The target was a stress-response A/B barrel domain-containing protein from Alphaproteobacteria: MLLTRNRINRDVSAVTARPTLRHVVFFSAKDKADIPAIVEGLQLLSAIPHSTVFEVRQNNHRDALSSEVDVIVYAEFDSAEALSAYKADPLYEASIKAVRPLRDMRIAADF

The starting binder was a nanobody, numbered sequentially along its chain rather than by an antibody scheme: EVQLVESGGGVVQPGGSLRLSCVASRIDFREAIMAWYRQTPGNQRDWLATINPLNIPRYADSVKGRFTVSRDNAKNTVYLQMNSLRPEDTALYYCRDLGTNYWGQGTLVTVSS

Computed backbone of the complex, before any changes:
């Protein structure tokens, strides 16, 4: 019998499966006309194999208290080692080179 | 310093086709993300298409299905094949190495009867 929080027949893996590491990066564009180009530069990161989840999204601006963020990268990793390998990939540097001149703000958090 | 030279513009009737070229120099072209923009008088430059080092293209909705971007790394050249041209496609067309402030001088496309 597999042990569950409810002790019987519950699919505990579906309830308790959480990523080990979430990597979130917020960007703003120097020129709003470059938001699509920033997205395309960041999409290059999706070809790096070490993440288990990877998304690039534009801010939909639903929050009324903040407007600074234009583009979001959200990624999940199974370990800090996987995140380190992701950052070491040559495509990571290629993405930085394309994005850095176009973006103003970059703020990252891992949790 | 980066040099980008666009060519291939001209006058074409609605429904016609043109192929634009952009030759780049003094950049690491193989690792560059190359893009096409266009500009009409009094407006900001609009992004149209991008092609990345993995040869994966992306397009603005306004041109998807009609325009095709491609690259030739041996010639440091990016192309924009424009089909089914409409009068609203009349503009000055620019290429860009993403992540730089360098733009070419543009090539004029006029779509008129």

The site lay on the target's helices, where charged Asp34, Glu40 and Lys97 accompanied nonpolar residues such as Leu44, Leu91, Ala94, Ala98, Pro101 and Leu102. At the outset, the binder's Trp47, Thr50 and Arg58 packed against Glu40, its Asn52 and Pro53 against Leu44, and its Leu54 against Leu91. Salt bridges joined binder Arg58 to target Glu40 and binder Arg96 to target Asp34. All structures and outcomes described here were computed, and remain plausible but untested predictions.

## Trial 1: Thr100Leu

The binder was altered by Thr100Leu in CDR3, and its predicted grip on the target loosened. Neither threonine nor leucine made steady contact with the target, so the added hydrophobic surface found no partner. In CDR2, the binder's Leu54 lost its packing against target Leu91, which suggested an indirect effect. The starting design remained the parent sequence.

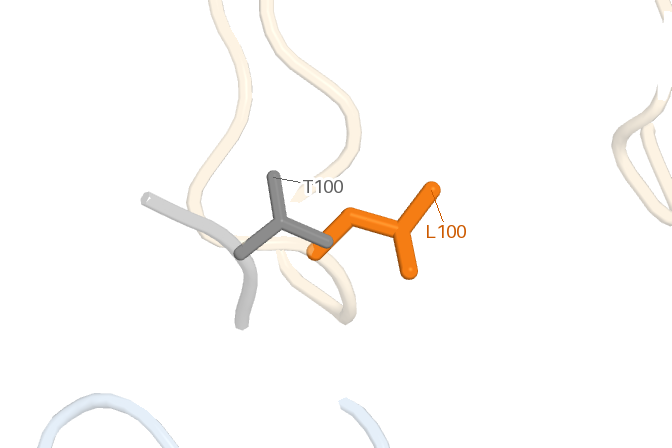
Thr100Leu, with no target residue near enough to draw; close-ups show the old side chain in gray, the new in orange and target residues in blue. Each close-up shows one of several predicted models, with close polar atoms joined by dashes; the description keeps to bonds found in a majority of the models.

## Trial 2: Ile33Tyr + Leu98Gln

When Ile33Tyr in CDR1 and Leu98Gln in CDR3 were made, predicted recognition deteriorated sharply. Ile33 had grazed the target's Gly41 and Ala98, and the binder's Leu98 had grazed its Ala37 and Ala98. The variant could not be placed reliably on the target. A bulky ring or a polar amide may have suited these small nonpolar neighbours poorly, and the pair was dropped.

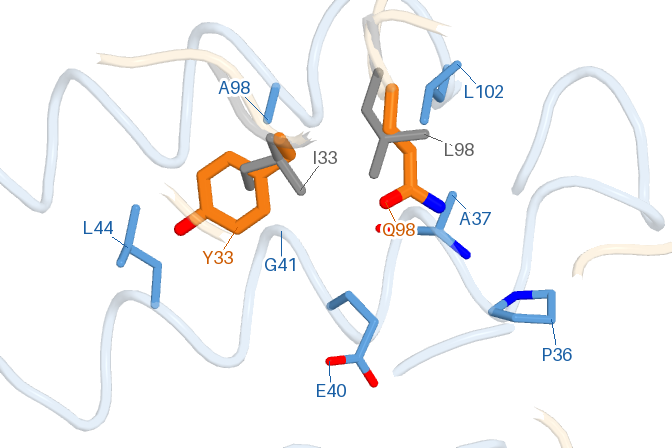
Ile33Tyr + Leu98Gln laid onto the parent's pose, near target Ala37, Gly41 and Ala98.

## Trial 3: Asn52Met

Asn52Met, in CDR2, was a predicted winner for binding. Asparagine had packed only against target Leu44, whereas methionine also reached Ala94 and Ala98. Its longer, flexible, nonpolar side chain probably suited this hydrophobic patch better than an amide.

The binder also shifted on the target. Its Glu31 formed a salt bridge with Lys97, its Ile33 packed against that lysine, and its Trp47 gained Ala37. In exchange, its Thr50 came off Glu40 and its Leu54 off Leu91. Met52 entered the parent sequence.

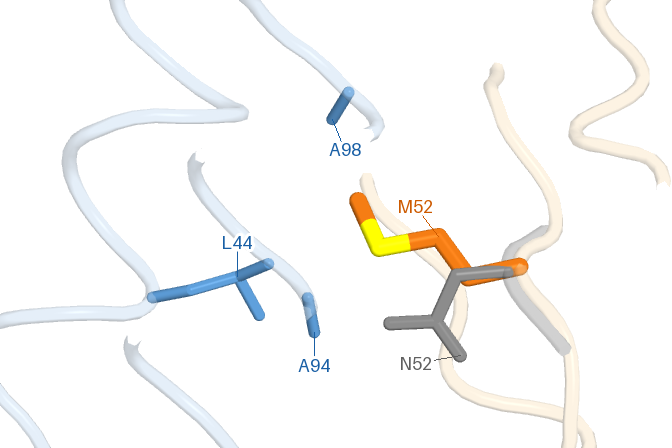
Asn52Met beside target Leu44, Ala94 and Ala98, with the old binder laid onto the new pose.

## Trial 4: Pro53Asp

With Pro53Asp, the modelled association improved. In the shifted pose, this CDR2 proline had no steady contact with the target. Aspartate formed a salt bridge with the target's Lys97, and the pairing of opposite charges at a previously idle position was the likely source of the gain. Asp53 was carried forward.

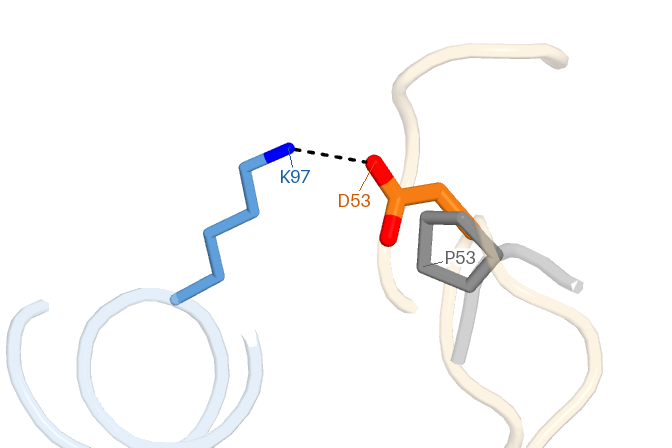
Pro53Asp and target Lys97.

## Trial 5: Arg58Asn + Tyr59Gln

CDR2 was altered by Arg58Asn + Tyr59Gln, and the computed grip weakened. Arg58 had packed against target Glu40 and Leu44, hydrogen-bonded to the Glu40 backbone and formed a salt bridge with its side chain. Asparagine kept the hydrogen bond and the packing on Glu40, but lost the charge pairing and Leu44. Position 59 only brushed Glu40 with either residue.

The losses at position 58 probably outweighed new packing between binder Asp53 and target Lys97, although the two mutations were not separated. The parent sequence stood.

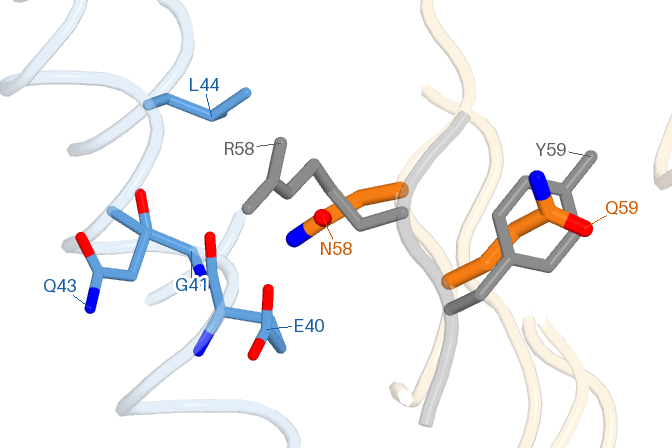
Arg58Asn + Tyr59Gln near target Glu40, Gln43 and Leu44.

## Trial 6: Arg96Gly

Once Arg96Gly was made in CDR3, predicted recognition fell steeply. Arginine had formed a salt bridge with target Asp34, while glycine made no steady contact. The binder's framework Arg45 took up salt bridges with the target's Asp31 and Asp34, but these did not compensate. A positive charge apparently had to come from the right place, and glycine may also have loosened the loop. Arg96 was retained.

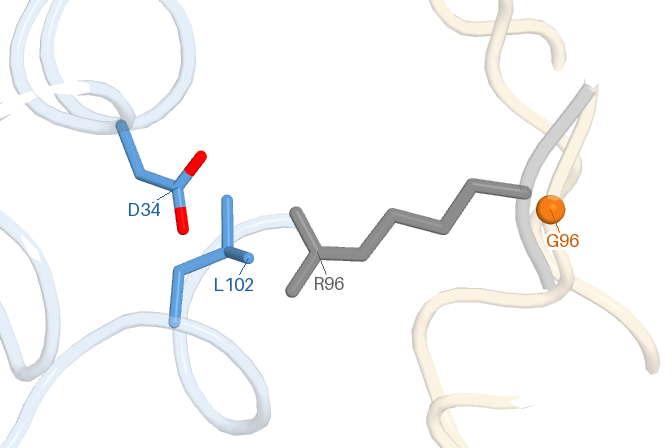
Arg96Gly with target Asp34 and Leu102.

## Trial 7: Glu31Arg + Ile56Val

Glu31Arg + Ile56Val was a heavy loser for predicted binding. In CDR1, Glu31 by then only skimmed target Lys97, and arginine made no steady contact. In CDR2, Ile56 had lightly touched target Leu44 and Leu91, while the shorter valine reached only Leu44. The binder's Leu98 also lost its packing against target Pro101.

A positive charge near Lys97 and thinner hydrophobic contact could both have contributed, but these modest changes did not fully explain so large a decline. Neither mutation was kept.

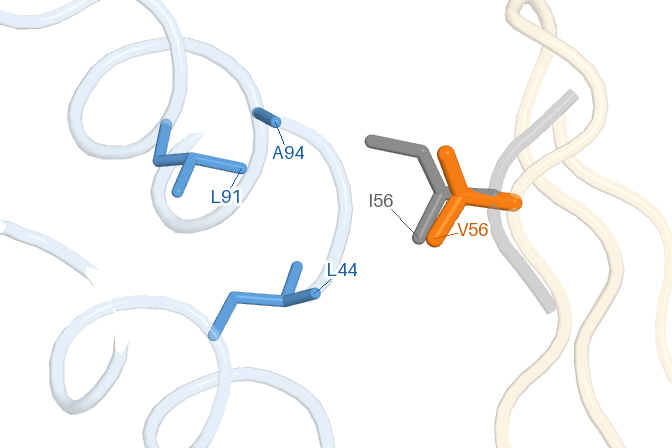
Ile56Val, one mutation of the pair, with target Leu44, Leu91 and Ala94.

## Trial 8: Arg58Asp + Leu98Ile

With Arg58Asp + Leu98Ile, the modelled association deteriorated greatly, and no dependable binding arrangement emerged. Aspartate put a negative charge where the binder's Arg58 had paired with target Glu40, inviting repulsion. Isoleucine changed the branching of the CDR3 side chain that had rested on target Pro101 and Leu102. Either could have been responsible, and the parent sequence was unchanged.

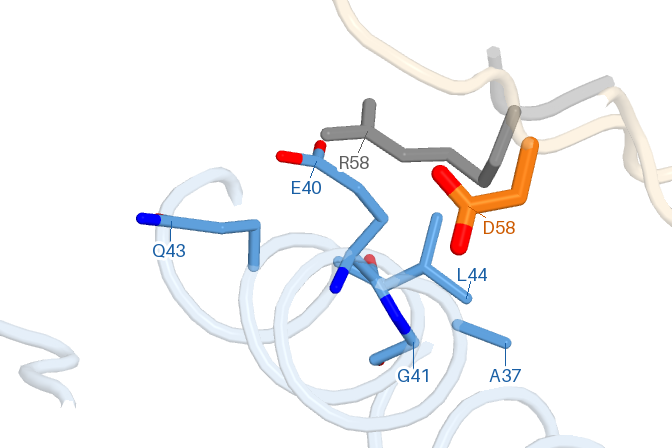
Arg58Asp, one mutation of the pair, near target Glu40, Gln43 and Leu44.

## Trial 9: Asp53Phe + Arg58Ile

The binder received Asp53Phe + Arg58Ile in CDR2, and its predicted hold slackened severely. Phenylalanine packed against target Lys97 but could not pair with its charge. Isoleucine still packed against target Glu40 and Leu44, without arginine's salt bridge or backbone hydrogen bond. Nonpolar contact apparently could not replace both charge pairs at once, and the variant was set aside.

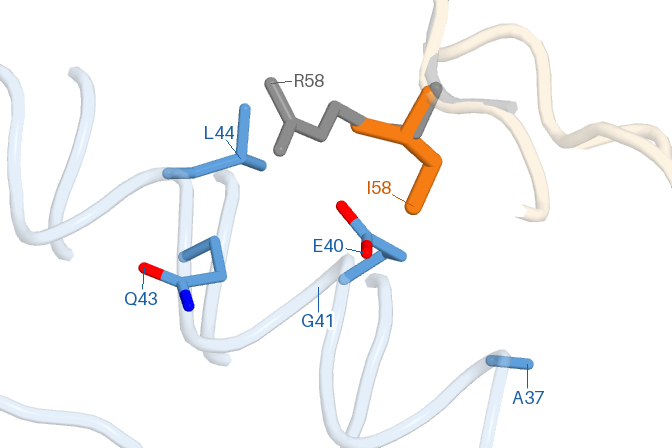
Arg58Ile, one mutation of the pair, near target Glu40, Gln43 and Leu44.

## Trial 10: Glu31Leu + Leu54Ile

When Glu31Leu in CDR1 and Leu54Ile in CDR2 were introduced, predicted recognition improved. Position 31 gave up its faint contact with target Lys97, and position 54 brushed target Ala94 both before and after. The contacts did not explain the gain, and neither mutation could be credited alone. Both joined the parent sequence.

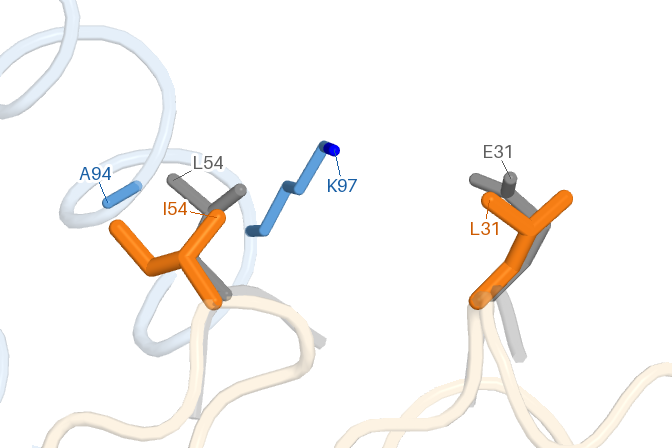
Glu31Leu + Leu54Ile with target Ala94 and Lys97.

## Trial 11: Met52Asn + Asp53Ser

Met52Asn + Asp53Ser lost by a wide margin in predicted binding. The pair removed the methionine that had covered target Leu44, Ala94 and Ala98, along with the aspartate that had paired with Lys97. No convincing complex was obtained, probably because small neutral polar residues supplied neither the hydrophobic reach nor the charge. Met52 and Asp53 stayed.

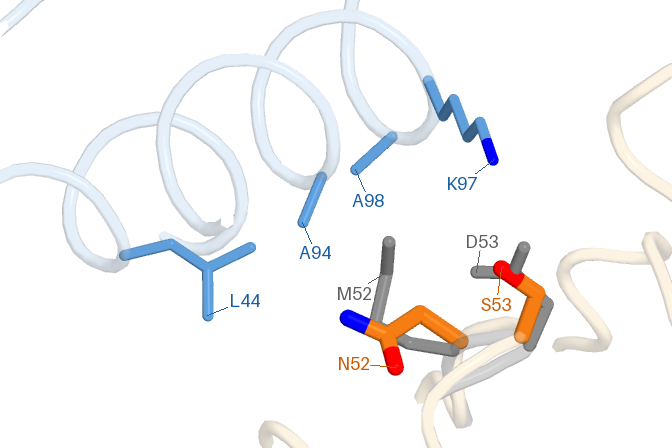
Met52Asn + Asp53Ser laid onto the parent's pose, near target Leu44, Ala94, Lys97 and Ala98.

## Trial 12: Asp53Thr

With Asp53Thr alone, the computed association worsened drastically, and the binder's placement became uncertain. Threonine could offer a hydrogen bond but had no negative charge to sustain the salt bridge with target Lys97. Because Met52 was still present, this trial isolated position 53 and suggested that polarity alone was insufficient there. The mutation was discarded.

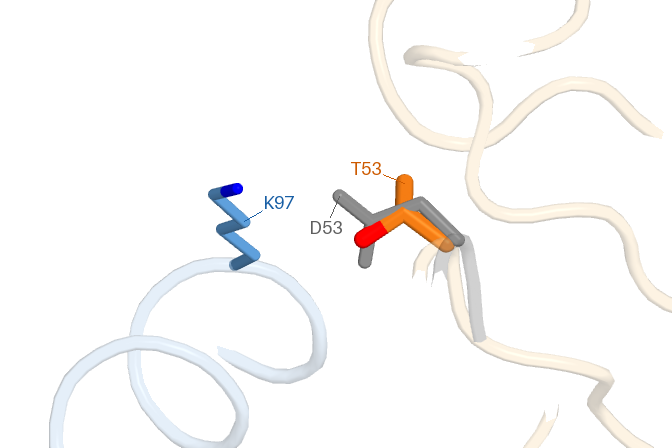
Asp53Thr laid onto the parent's pose, beside target Lys97.

## Trial 13: Arg58Val + Gly99Leu

The binder was altered by Arg58Val + Gly99Leu, and its predicted grip stayed about as it was. Valine lost the salt bridge and hydrogen bond to target Glu40 but kept the packing against Glu40 and Leu44. In CDR3, leucine packed against target Pro101, which glycine had only grazed. The binder's Met52 and Asp53 also gained packing against Lys97, and its Ile54 against Ala94.

The added packing may have offset the lost polar contacts, so Arg58 appeared replaceable in this setting. With no clear gain, the parent sequence stood.

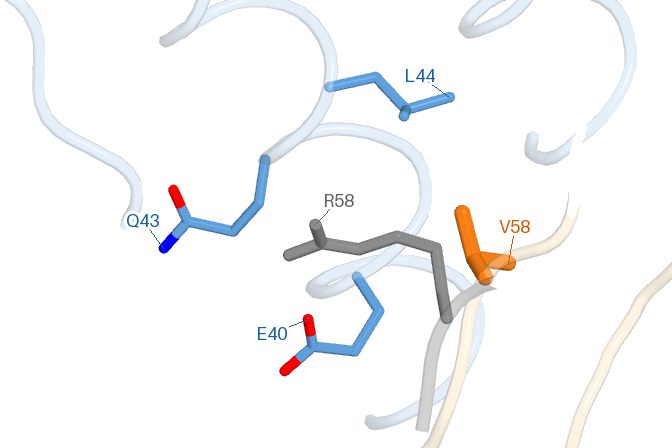
Arg58Val, one mutation of the pair, near target Glu40, Gln43 and Leu44.

## Trial 14: Arg58Gly + Gly99Ser

After Arg58Gly + Gly99Ser, modelled recognition deteriorated. Glycine at position 58 kept only a glancing contact with target Glu40, giving up arginine's packing and polar bonds. Serine at position 99, like the glycine before it, merely skimmed target Pro101. An unfavorable approach of the binder's Asp61 to Glu40 disappeared, but that relief seemed too small to cover the losses. The pair was not adopted.

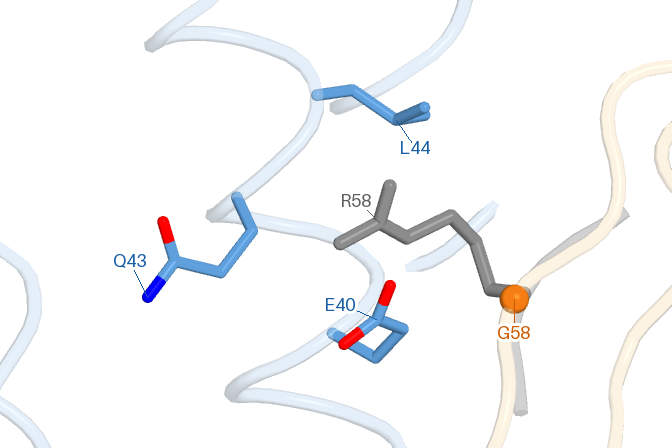
Arg58Gly, one mutation of the pair, near target Glu40, Gln43 and Leu44.

## Trial 15: Gly99Ala

Gly99Ala was roughly neutral for predicted binding. At this CDR3 position, alanine touched target Pro101 as lightly as glycine had. A methyl group was apparently tolerated but too short to add useful packing, and the parent sequence kept Gly99.

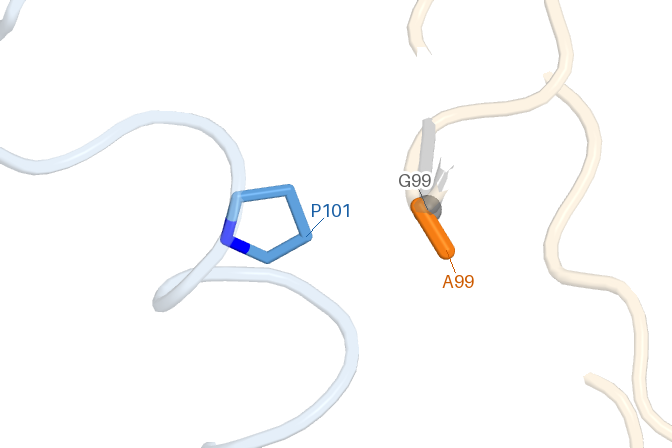
Gly99Ala beside target Pro101.

## Trial 16: Asp53Pro + Ile56Thr

With Asp53Pro + Ile56Thr, the predicted association declined markedly, leaving no trustworthy placement on the target. Proline removed the salt bridge to target Lys97, while threonine put a hydroxyl where Ile56 had lightly touched target Leu44 and Leu91. Earlier designs had accommodated Pro53, so the lost charge may have been compounded by Thr56 or by the changes since made to the parent sequence. The pair was rejected.

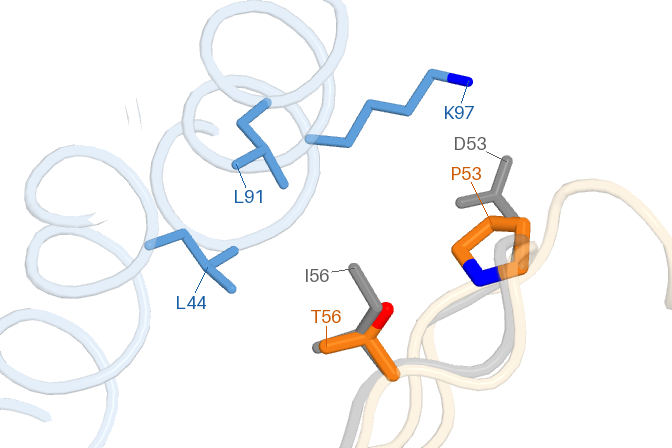
Asp53Pro + Ile56Thr laid onto the parent's pose, near target Leu44, Leu91 and Lys97.

## The final design and its site

The best design came from trial 10 and carried Glu31Leu + Asn52Met + Pro53Asp + Leu54Ile: EVQLVESGGGVVQPGGSLRLSCVASRIDFRLAIMAWYRQTPGNQRDWLATIMDINIPRYADSVKGRFTVSRDNAKNTVYLQMNSLRPEDTALYYCRDLGTNYWGQGTLVTVSS

It was predicted to bind far better than the starting design, with a confidently modelled interface. Alongside the CDR contacts, the binder's framework supplied a hydrogen bond from Tyr37 to Asp34, a salt bridge from Lys64 to Glu40, and packing from Gln44 on Ala33 and from Trp47 on Pro36, Ala37 and Glu40. Its Asp61 remained close to the like-charged Glu40.

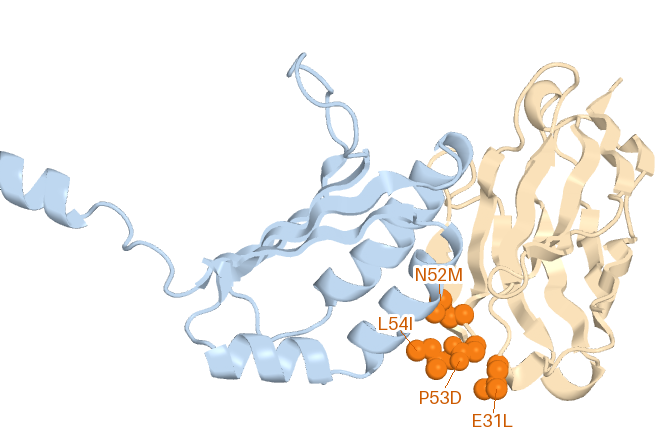
The final complex, with the target pale blue, the binder pale orange and the side chains that differ from the start as orange spheres.

The predictions favored a binder that combined hydrophobic packing with well-placed charges. Single mutations gave the clearest support for a long nonpolar side chain at binder position 52 over target Leu44, Ala94 and Ala98, an acidic one at 53 facing Lys97, and a basic one at 96 facing Asp34. At 58, arginine suited Glu40 and Leu44, although valine held level when accompanied by Leu99. On evidence from paired mutations only, the predictions also favored keeping Ile33 against Lys97, Ile56 near Leu44 and Leu91, and Leu98 against Pro101 and Leu102, and adopting Leu31 with Ile54.

They weighed against removing the charge at binder position 53 or 96, placing an acid at 58 beside target Glu40, or shrinking 58 without adding packing elsewhere. Extra hydrophobic bulk at 100, where it met no target surface, was likewise disfavored.